Nanobody binder for a DUF3006 domain-containing protein from Eubacteriales

Target: MQKTYTVIEIYEADFGCEERPEGQETMVGIRLKAEDGEEIHRQEADAELYAQNINEGDKVIFIEGRIEKQC
Starting nanobody, the first reference: QVQLVESGGGLVQAGGSLRLSCAASGRTSSIYNMGWFRQAPGKEREFVAAIILSSGTTYYADSVKGRFTISRDNAKNTVYLQMNSLKPEDTAVYYCAADRYYQLGSSDENLYAYWGQGTQVTVSS

The predicted pose of the binder on its target:
């Protein structure tokens, strides 16, 4: 089932990643806290966060690897 | 798009070993995370192991720690799951999963975008 996460922080971060592929999107770091208290760090496309108006404090879920705003 | 193909499943006696492979093809240059999940009949799919391809950092479910090892060959866009000391409760369909986004600390299957069709592992007593 989908866990609901709260966006705790959106940040610019070096994840130790190699050079990004062609058609590169600007990526940002996002710190998320699940309902059960688990915290994760994940990169997301900045454009996707803007398109959905996802900001710190918002609730999100994931569907097949895609972030979606709950409210 | 990315396609994942698992191989190496089969029938093995308890205490035995198998090595699973997952080959990624398509737009593979940007895959950052790969992992293994498994599903036994009548149960929910569960996390087994994951690896961050850039750093080699690995994560394991408690039930497989010390017995299973995930590894990578970045040149071939392939990850392996070496399964030792197999038990009947390891019997499941094993699925490979991958995602384009870096992530830490999560066994949540919903974070993975790409999935293989699975390979059967059967451990007889």
């Amino acid at each position: 089932m989908q866990k609901t996460y709260t966006v705790i922080e959106i940040y610019e971060a070096d994840f130790g990643c190699e050079e990004r592929p062609e058609g590169q999107e600007t990526m940002v770091g996002i710190r998320l806290k699940a309902e059960d208290g688990e915290e994760i760090h994940r990169q997301e496309a900045d454009a996707e966060l803007y398109a959905q108006n996802i900001n710190e404090g918002d609730k999100v879920i994931f569907i097949e690897g895609r972030i979606e705003k709950q409210c | 798009q990315v396609q994942l193909v698992e191989s190496g499943g089969g029938l093995v006696q308890a205490g035995g070993s198998l090595r699973l492979s997952c080959a990624a093809s398509g737009r593979t240059s940007s895959i950052y995370n790969m992992g293994w999940f498994r599903q036994a009949p009548g149960k929910e799919r569960e996390f087994v192991a994951a690896i961050i391809l850039s750093s080699g950092t690995t994560y394991y479910a408690d039930s497989v720690k010390g017995r299973f090892t995930i590894s990578r060959d970045n040149a071939k866009n392939t990850v392996y799951l070496q399964m030792n000391s197999l038990k009947p409760e390891d019997t499941a369909v094993y699925y490979c999963a991958a995602d384009r986004y870096y992530q830490l600390g999560s066994s949540d299957e919903n974070l993975y975008a790409y999935w293989g069709q699975g390979t059967q592992v059967t451990v007889s007593s």
Every structure and every outcome below came from computation, with binding effects predicted by scoring modelled interfaces, and nothing here was measured. Residues are numbered sequentially along each chain.

The first candidate carried S54N + R100D + Q103E + N110E. In the reference, binder Ser54 and Arg100 had no steady target contact. Binder Gln103 hydrogen-bonded to and packed against target Arg42, while Asn110 bonded to the backbone of target Met1, packed on Phe62 and paired backbone to backbone with Gly65. The interface with the target after these swaps was predicted to be far less stable, so the reference stayed. None of the new side chains could be placed reliably. Together the swaps made the binder much more negative, which may suit a glutamate-rich target surface poorly, but no single one can be blamed.

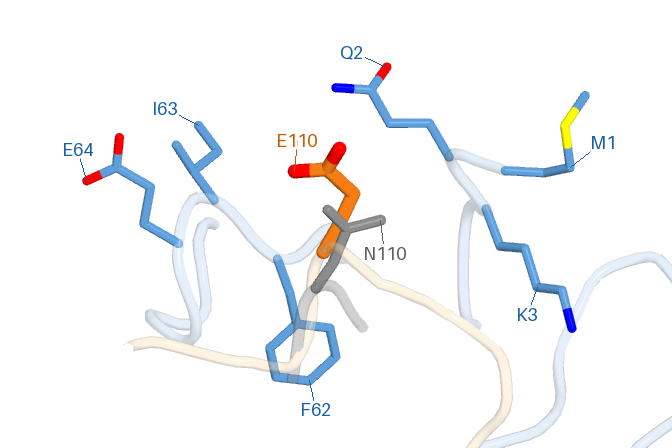
Close-up of N110E, with the old side chain in gray, the new one in orange and target residues Met1, Gln2, Lys3, Phe62, Ile63 and Glu64 in blue. Only one of the repeated predictions is pictured each time, with dashes for its possible hydrogen bonds; the text counts only contacts that most of the models share.

Next came Y112K. Binder Tyr112 made only slight contact with target Glu64 and Gly65. Predicted effect on affinity: detrimental, and the swap was dropped. Lys112 had no dependable position in the model. Contacts this slight don't explain the result, though losing the large aromatic ring may have mattered.

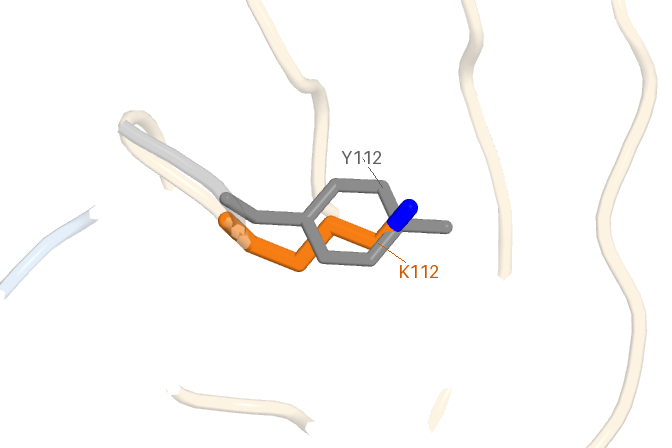
Close-up of Y112K, with no target residue near enough to be drawn.

Another candidate combined Q103H + G105L + Y112T + A113S. Gln103 held target Arg42 as before; binder Gly105 lightly touched Glu38 and Ile40, and Tyr112 and Ala113 lightly touched Glu64 and Gly65. In the presence of these swaps, predicted binding to the target appeared greatly diminished, and the reference was kept. The model settled on no clear position for any of the four. Leucine is far bulkier than glycine and threonine far smaller than tyrosine, so poor fit is a plausible cause, but the swaps can't be separated.

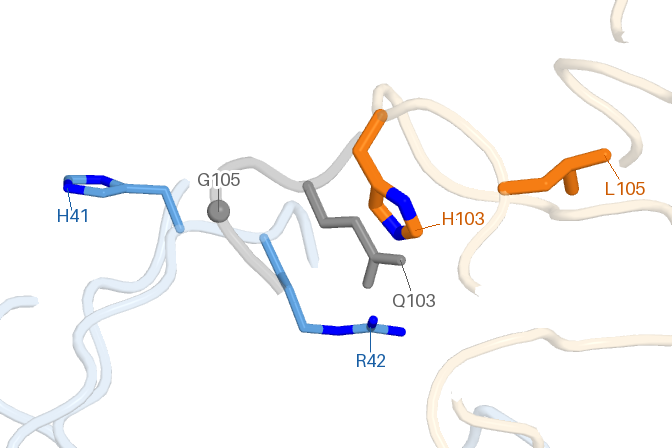
Close-up of Q103H and G105L, with target residues His41 and Arg42.

D108Y changed a small acidic residue that hydrogen-bonded to target Tyr5. If I had to sum up the predicted effect in a word, it'd be worse, and by a wide margin. The reference was unchanged. The pose of Tyr108 was uncertain; its much larger side chain may simply not have fitted where Asp108 had been.

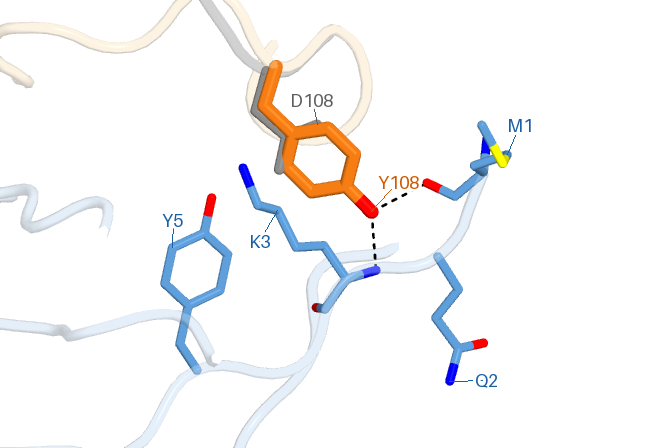
Close-up of D108Y, with target residues Met1, Gln2, Lys3 and Tyr5.

Y102F came next. Binder Tyr102 packed on target Phe15 and Gln43 and shared a backbone-to-backbone hydrogen bond with Gln43. Scoring of the swap against the target placed it above the reference, a predicted gain, so Phe102 was carried forward. It kept the backbone bond and the packing on Gln43 but lost the contact with Phe15. The contacts therefore don't account for the gain; one possibility is that the lost hydroxyl, which had no hydrogen bond to the target, had been a small burden.

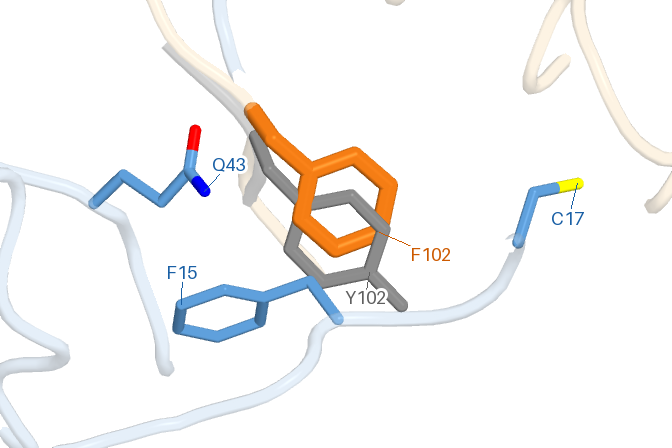
Close-up of Y102F, with target residues Phe15, Cys17 and Gln43.

N110E was then tried alone. Asn110 still bonded to the backbone of target Met1, packed on Phe62 and paired with Gly65 through its backbone. With the reference as the baseline, the swap was predicted to lower affinity for the target, and Asn110 stayed. Glu110 lost the Met1 bond, kept Phe62 and Gly65, and added packing on Gln2 and hydrogen bonds with Glu64. More contacts did not mean a better prediction here, perhaps because the longer side chain fitted less comfortably.

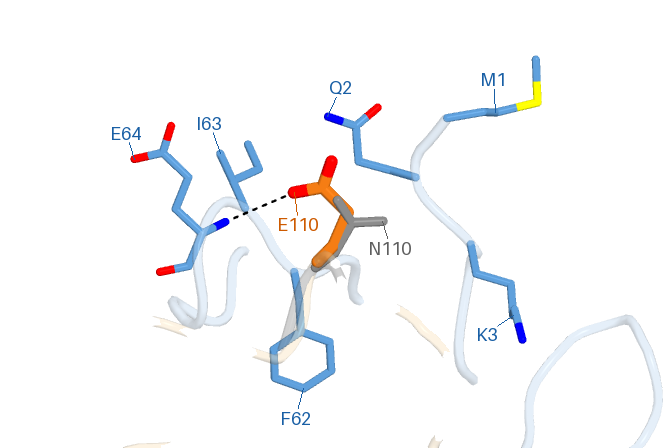
Close-up of N110E, with target residues Met1, Gln2, Lys3, Phe62, Ile63 and Glu64.

Q103R replaced the neutral side chain that hydrogen-bonded to and packed on target Arg42. The interface with the target was predicted to be much less stable, so Gln103 was retained. Arg103 had no reliable placement. Setting a positive charge near another one, on target Arg42, probably invited repulsion.

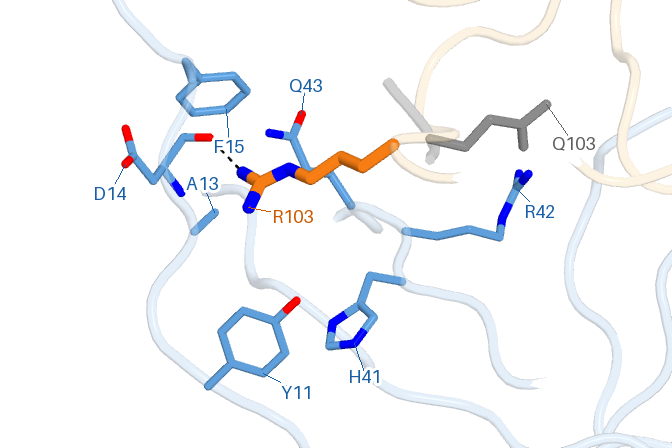
Close-up of Q103R, with target residues Tyr11, Ala13, Asp14, Phe15, His41, Arg42 and Gln43.

L111I touched a residue that packed on target Ile40, Arg42 and Phe62, and whose backbone hydrogen-bonded to Arg42. Predicted effect on affinity: detrimental. Leu111 remained in the reference. The model was unsure of Ile111. The two side chains match in size and greasiness, so their different branching is the likeliest reason.

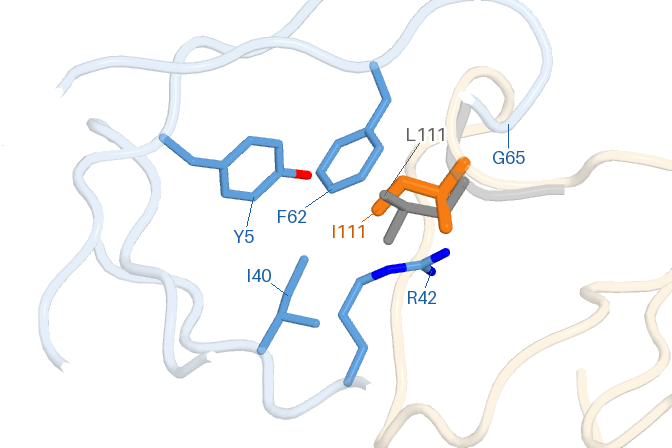
Close-up of L111I, with target residues Tyr5, Ile40, Arg42, Phe62 and Gly65.

The next candidate held S54W + Y101S + L104Q + L111Y. Ser54 had no steady contact. Binder Tyr101 packed on target Met27, Gln43 and Glu44, Leu104 paired with His41 backbone to backbone, and Leu111 kept the contacts just described. In the presence of the four swaps, predicted binding appeared severely diminished, and none was kept. No new side chain had a trustworthy pose. Serine is too small to replace tyrosine's packing, which may have contributed, but the candidate doesn't isolate any swap.

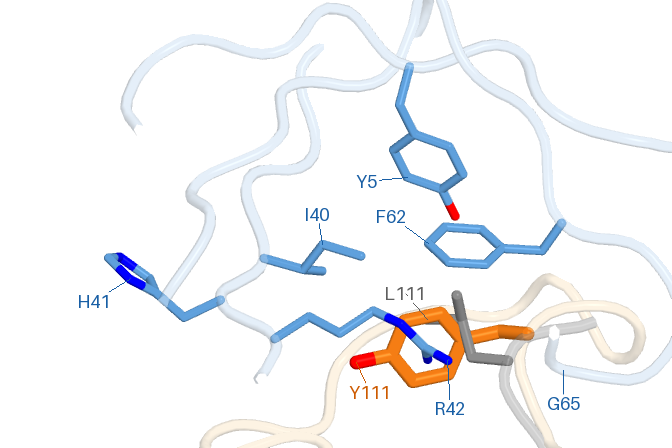
Close-up of L111Y, with target residues Tyr5, Ile40, His41, Arg42, Phe62 and Gly65.

Y112H returned to the residue that lightly touched target Glu64 and Gly65. If I had to sum up the prediction in a word, it'd be worse, again by a large step, and Tyr112 stayed. His112 could not be placed with confidence. Its ring is smaller and more polar than tyrosine's, a possible reason that the slight contacts can't confirm.

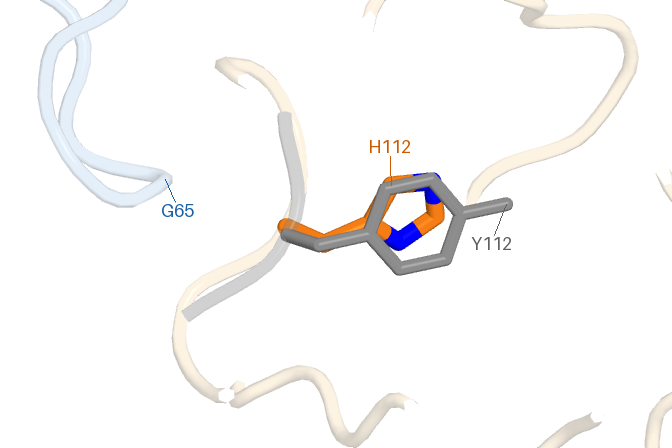
Close-up of Y112H, with target residue Gly65.

Y101R swapped the aromatic residue packed on target Met27, Gln43 and Glu44. Scoring placed it above the reference, a predicted improvement, and Arg101 was carried forward alongside Phe102. It packed on Met27, Arg42 and Glu44 and formed a salt bridge with Glu44. That pairing of opposite charges, which tyrosine cannot make, is the likely reason.

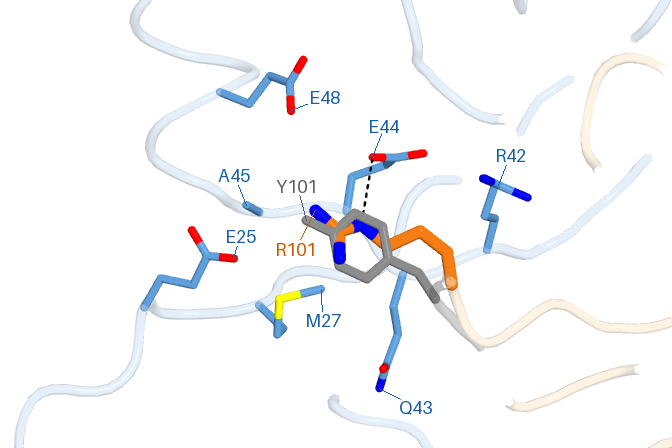
Close-up of Y101R, with target residues Glu25, Met27, Arg42, Gln43, Glu44, Ala45 and Glu48.

R100W + F102E + L111Y + A113R came as a set. Binder Arg100 now grazed target Glu48, Gly65 and Arg66, and Ala113 grazed Glu64 and Gly65. Phe102 packed on Gln43 and paired with it through the backbone; Leu111 packed on Ile40, Arg42 and Phe62. With the reference as the baseline, the set was predicted to lower affinity sharply, and it was discarded. All four new side chains lacked a dependable pose. Trading greasy Phe102 for a charged residue may have hurt, but the blame can't be divided.

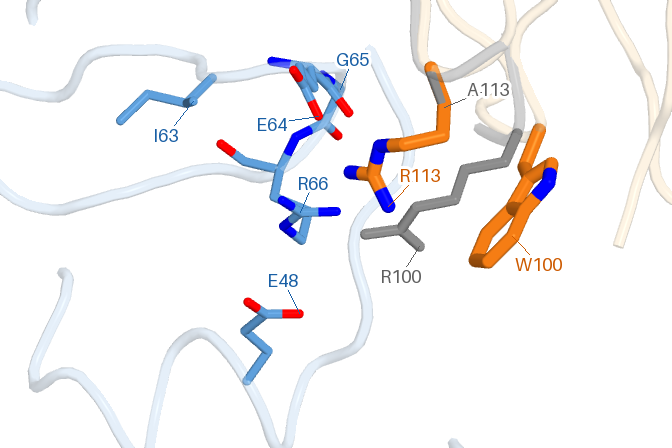
R100W and A113R laid onto the earlier design's pose, with target residues Glu48, Ile63, Glu64, Gly65 and Arg66.

The next candidate joined T57S + S106A + D108N + N110D. Thr57 had no steady target contact, Ser106 lightly touched Tyr5, Glu38 and Ile40, Asp108 hydrogen-bonded to Tyr5, and Asn110 kept its contacts with Met1, Phe62 and Gly65. The interface with the target was predicted to be more stable, and all four swaps entered the reference. Asn108 kept the Tyr5 bond; Asp110 kept Phe62 and Gly65 but lost Met1; Ala106 lost its light touches; and Arg101 gained packing on Gln43. These mixed changes don't explain the gain, and nothing shows which swap earned it.

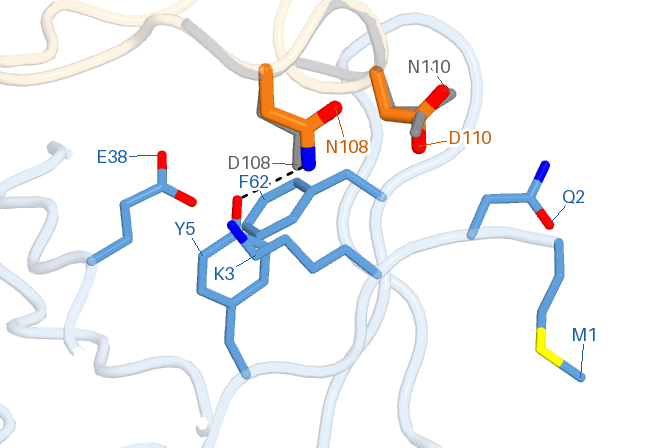
Close-up of N110D and D108N, with target residues Met1, Gln2, Lys3, Tyr5, Glu38 and Phe62.

R100S removed the positive side chain grazing target Glu48, Gly65 and Arg66. Predicted effect on affinity: detrimental, so Arg100 stayed. Ser100 only brushed Gln43. Elsewhere, binder Asp99 gained a salt bridge with target Arg42 and Asp110 a backbone pairing with Glu64, but Arg101 lost its salt bridges with Glu25 and Glu48 and its packing on Glu44, and came near the like charge of Arg42. Less favorable charge pairing around Arg101 is the likely cause.

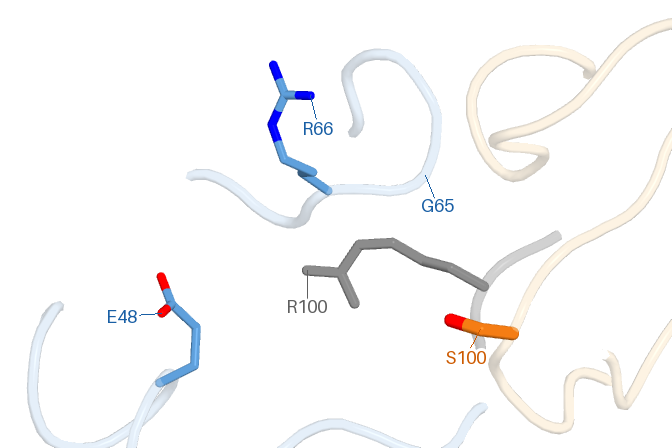
Close-up of R100S, with target residues Glu48, Gly65 and Arg66.

R100G + F102Y + Q103D + L104F followed. Arg100 grazed the same three target residues, Phe102 held Gln43, Gln103 held Arg42, and Leu104 packed on His41 and paired with it through the backbone. In the presence of these swaps, predicted binding appeared greatly diminished, and the reference was untouched. None of the new side chains was placed reliably. Losing the positive charge of Arg100 near target glutamates may have played a part, but the set can't be untangled.

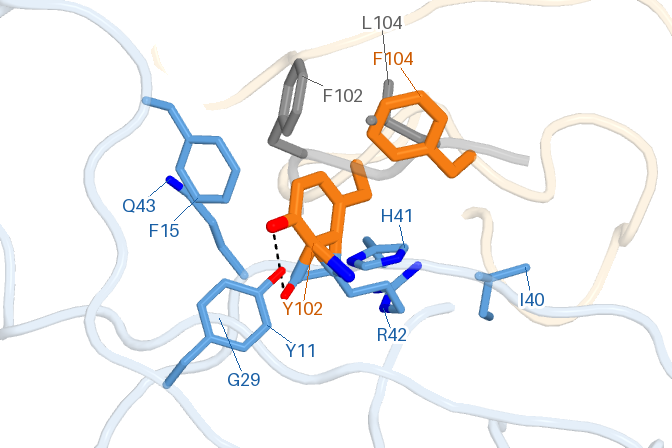
Close-up of F102Y and L104F, with target residues Tyr11, Phe15, Gly29, Ile40, His41, Arg42 and Gln43.

D110Y replaced the short acidic residue that packed on target Phe62 and paired with Gly65 through its backbone. If I had to sum up the prediction in a word, it'd be worse, and heavily so. Asp110 was kept. Tyr110 had no clear pose, and its bulk was probably too much for the position.

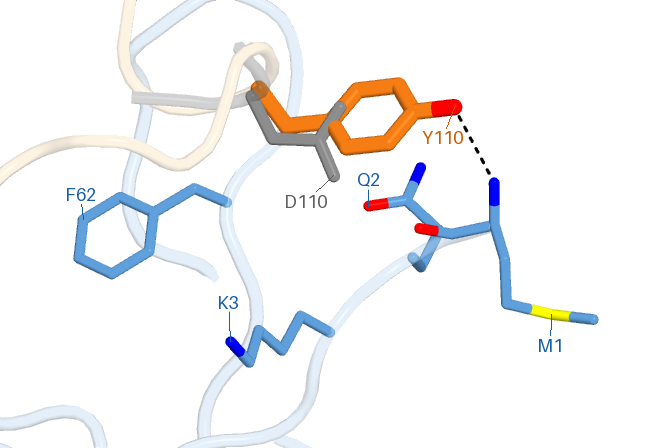
Close-up of D110Y, with target residues Met1, Gln2, Lys3 and Phe62.

L104V trimmed the side chain that packed on target His41 above a shared backbone bond. Scoring placed it far below the reference, another predicted loss, and Leu104 stayed. Val104 kept the backbone bond but not the packing, and Arg101 lost its salt bridge with Glu48 and its packing on Glu44. The smaller side chain probably covered His41 too poorly.

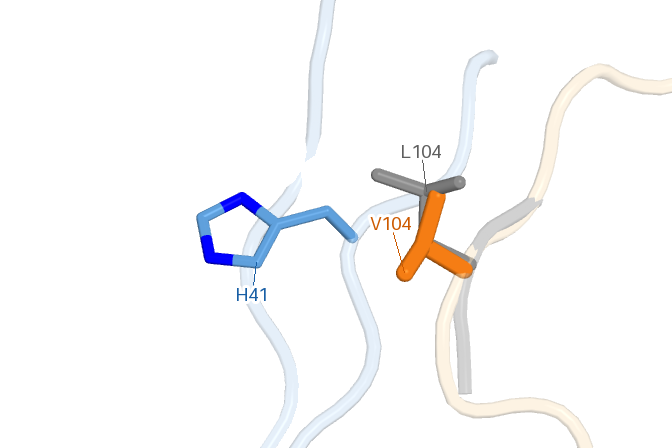
Close-up of L104V, with target residue His41.

R101Y put back the starting residue. Arg101 formed salt bridges with target Glu25, Glu44 and Glu48 and packed on Met27, Arg42, Gln43 and Glu44. With the reference as the baseline, the swap was predicted to lower affinity greatly, and Arg101 was retained. Tyr101 still packed on Met27, Gln43 and Glu44, so the lost salt bridges are the likely reason.

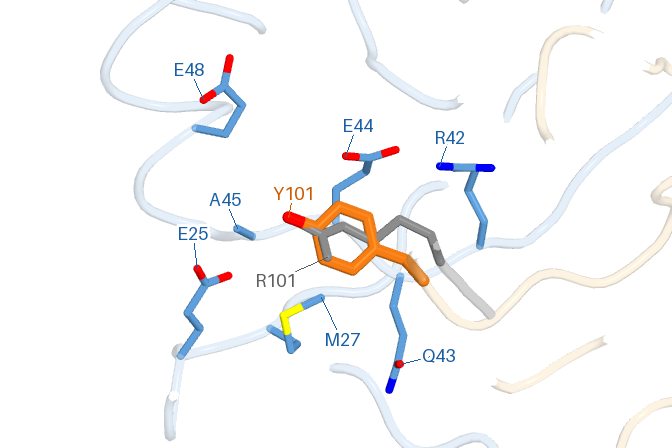
Close-up of R101Y, with target residues Glu25, Met27, Arg42, Gln43, Glu44, Ala45 and Glu48.

S107T altered a residue that only skimmed target Glu38. The interface with the target was predicted to be less stable, and Ser107 stayed. Thr107 gained hydrogen bonds to Glu38 through both side chain and backbone, and Phe102 gained packing on His41, yet Arg101 lost its salt bridges with Glu25 and Glu48. Those losses may have outweighed the local gain.

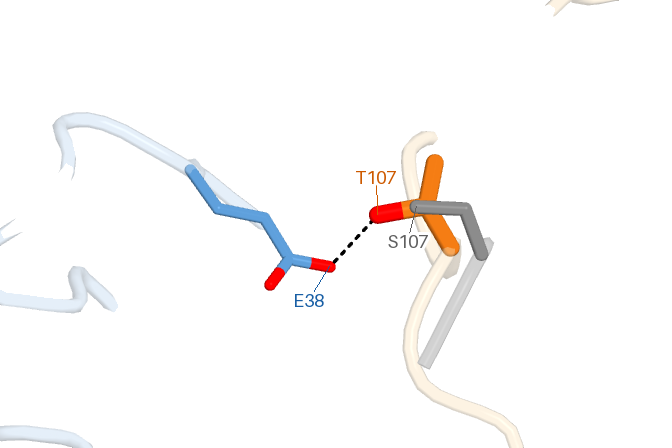
Close-up of S107T, with target residue Glu38.

The best design overall was therefore the reference carrying T57S + Y101R + Y102F + S106A + D108N + N110D. It was predicted to bind far better than the start, with moderate confidence in its modelled interface.
Final nanobody: QVQLVESGGGLVQAGGSLRLSCAASGRTSSIYNMGWFRQAPGKEREFVAAIILSSGSTYYADSVKGRFTISRDNAKNTVYLQMNSLKPEDTAVYYCAADRRFQLGASNEDLYAYWGQGTQVTVSS

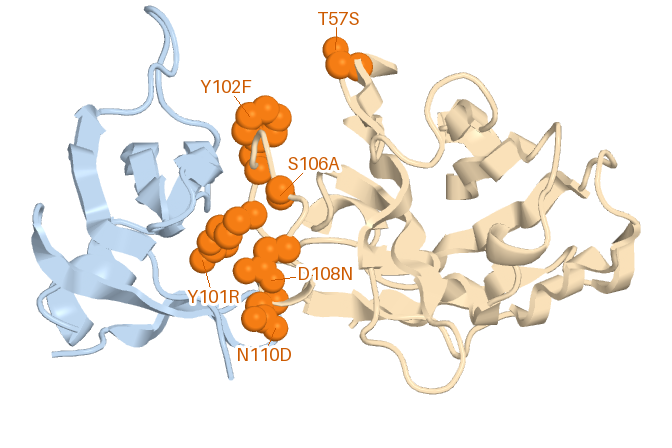
The whole final complex, with the target in pale blue, the binder in pale orange and the side chains that differ from the start as orange spheres.

What this target wants, as far as the predictions go, is a third binder loop (CDR3) that matches both charge and shape. They favor a long positive side chain at 101, facing target Glu25, Glu44 and Glu48, with Arg100 left beside it. Position 102 favors Phe over Tyr, resting on Gln43. Position 103 favors neutral Gln against Arg42; Arg there did badly alone, while Glu, Asp and His failed only in sets. Leucine is favored at 104, over His41, and at 111, against Ile40 and Phe62, where even close greasy relatives lost ground. Small polar residues suit 108, near Tyr5, and 110, near Phe62, though the gain from Asn108 and Asp110 came in a set with two other swaps. Bulky Tyr is best avoided at both positions, and the longer Glu at 110. Tyr112 and Ser107 are best left alone, even though their contacts are slight. A new contact is not reason enough for a swap if it costs Arg101 its glutamates.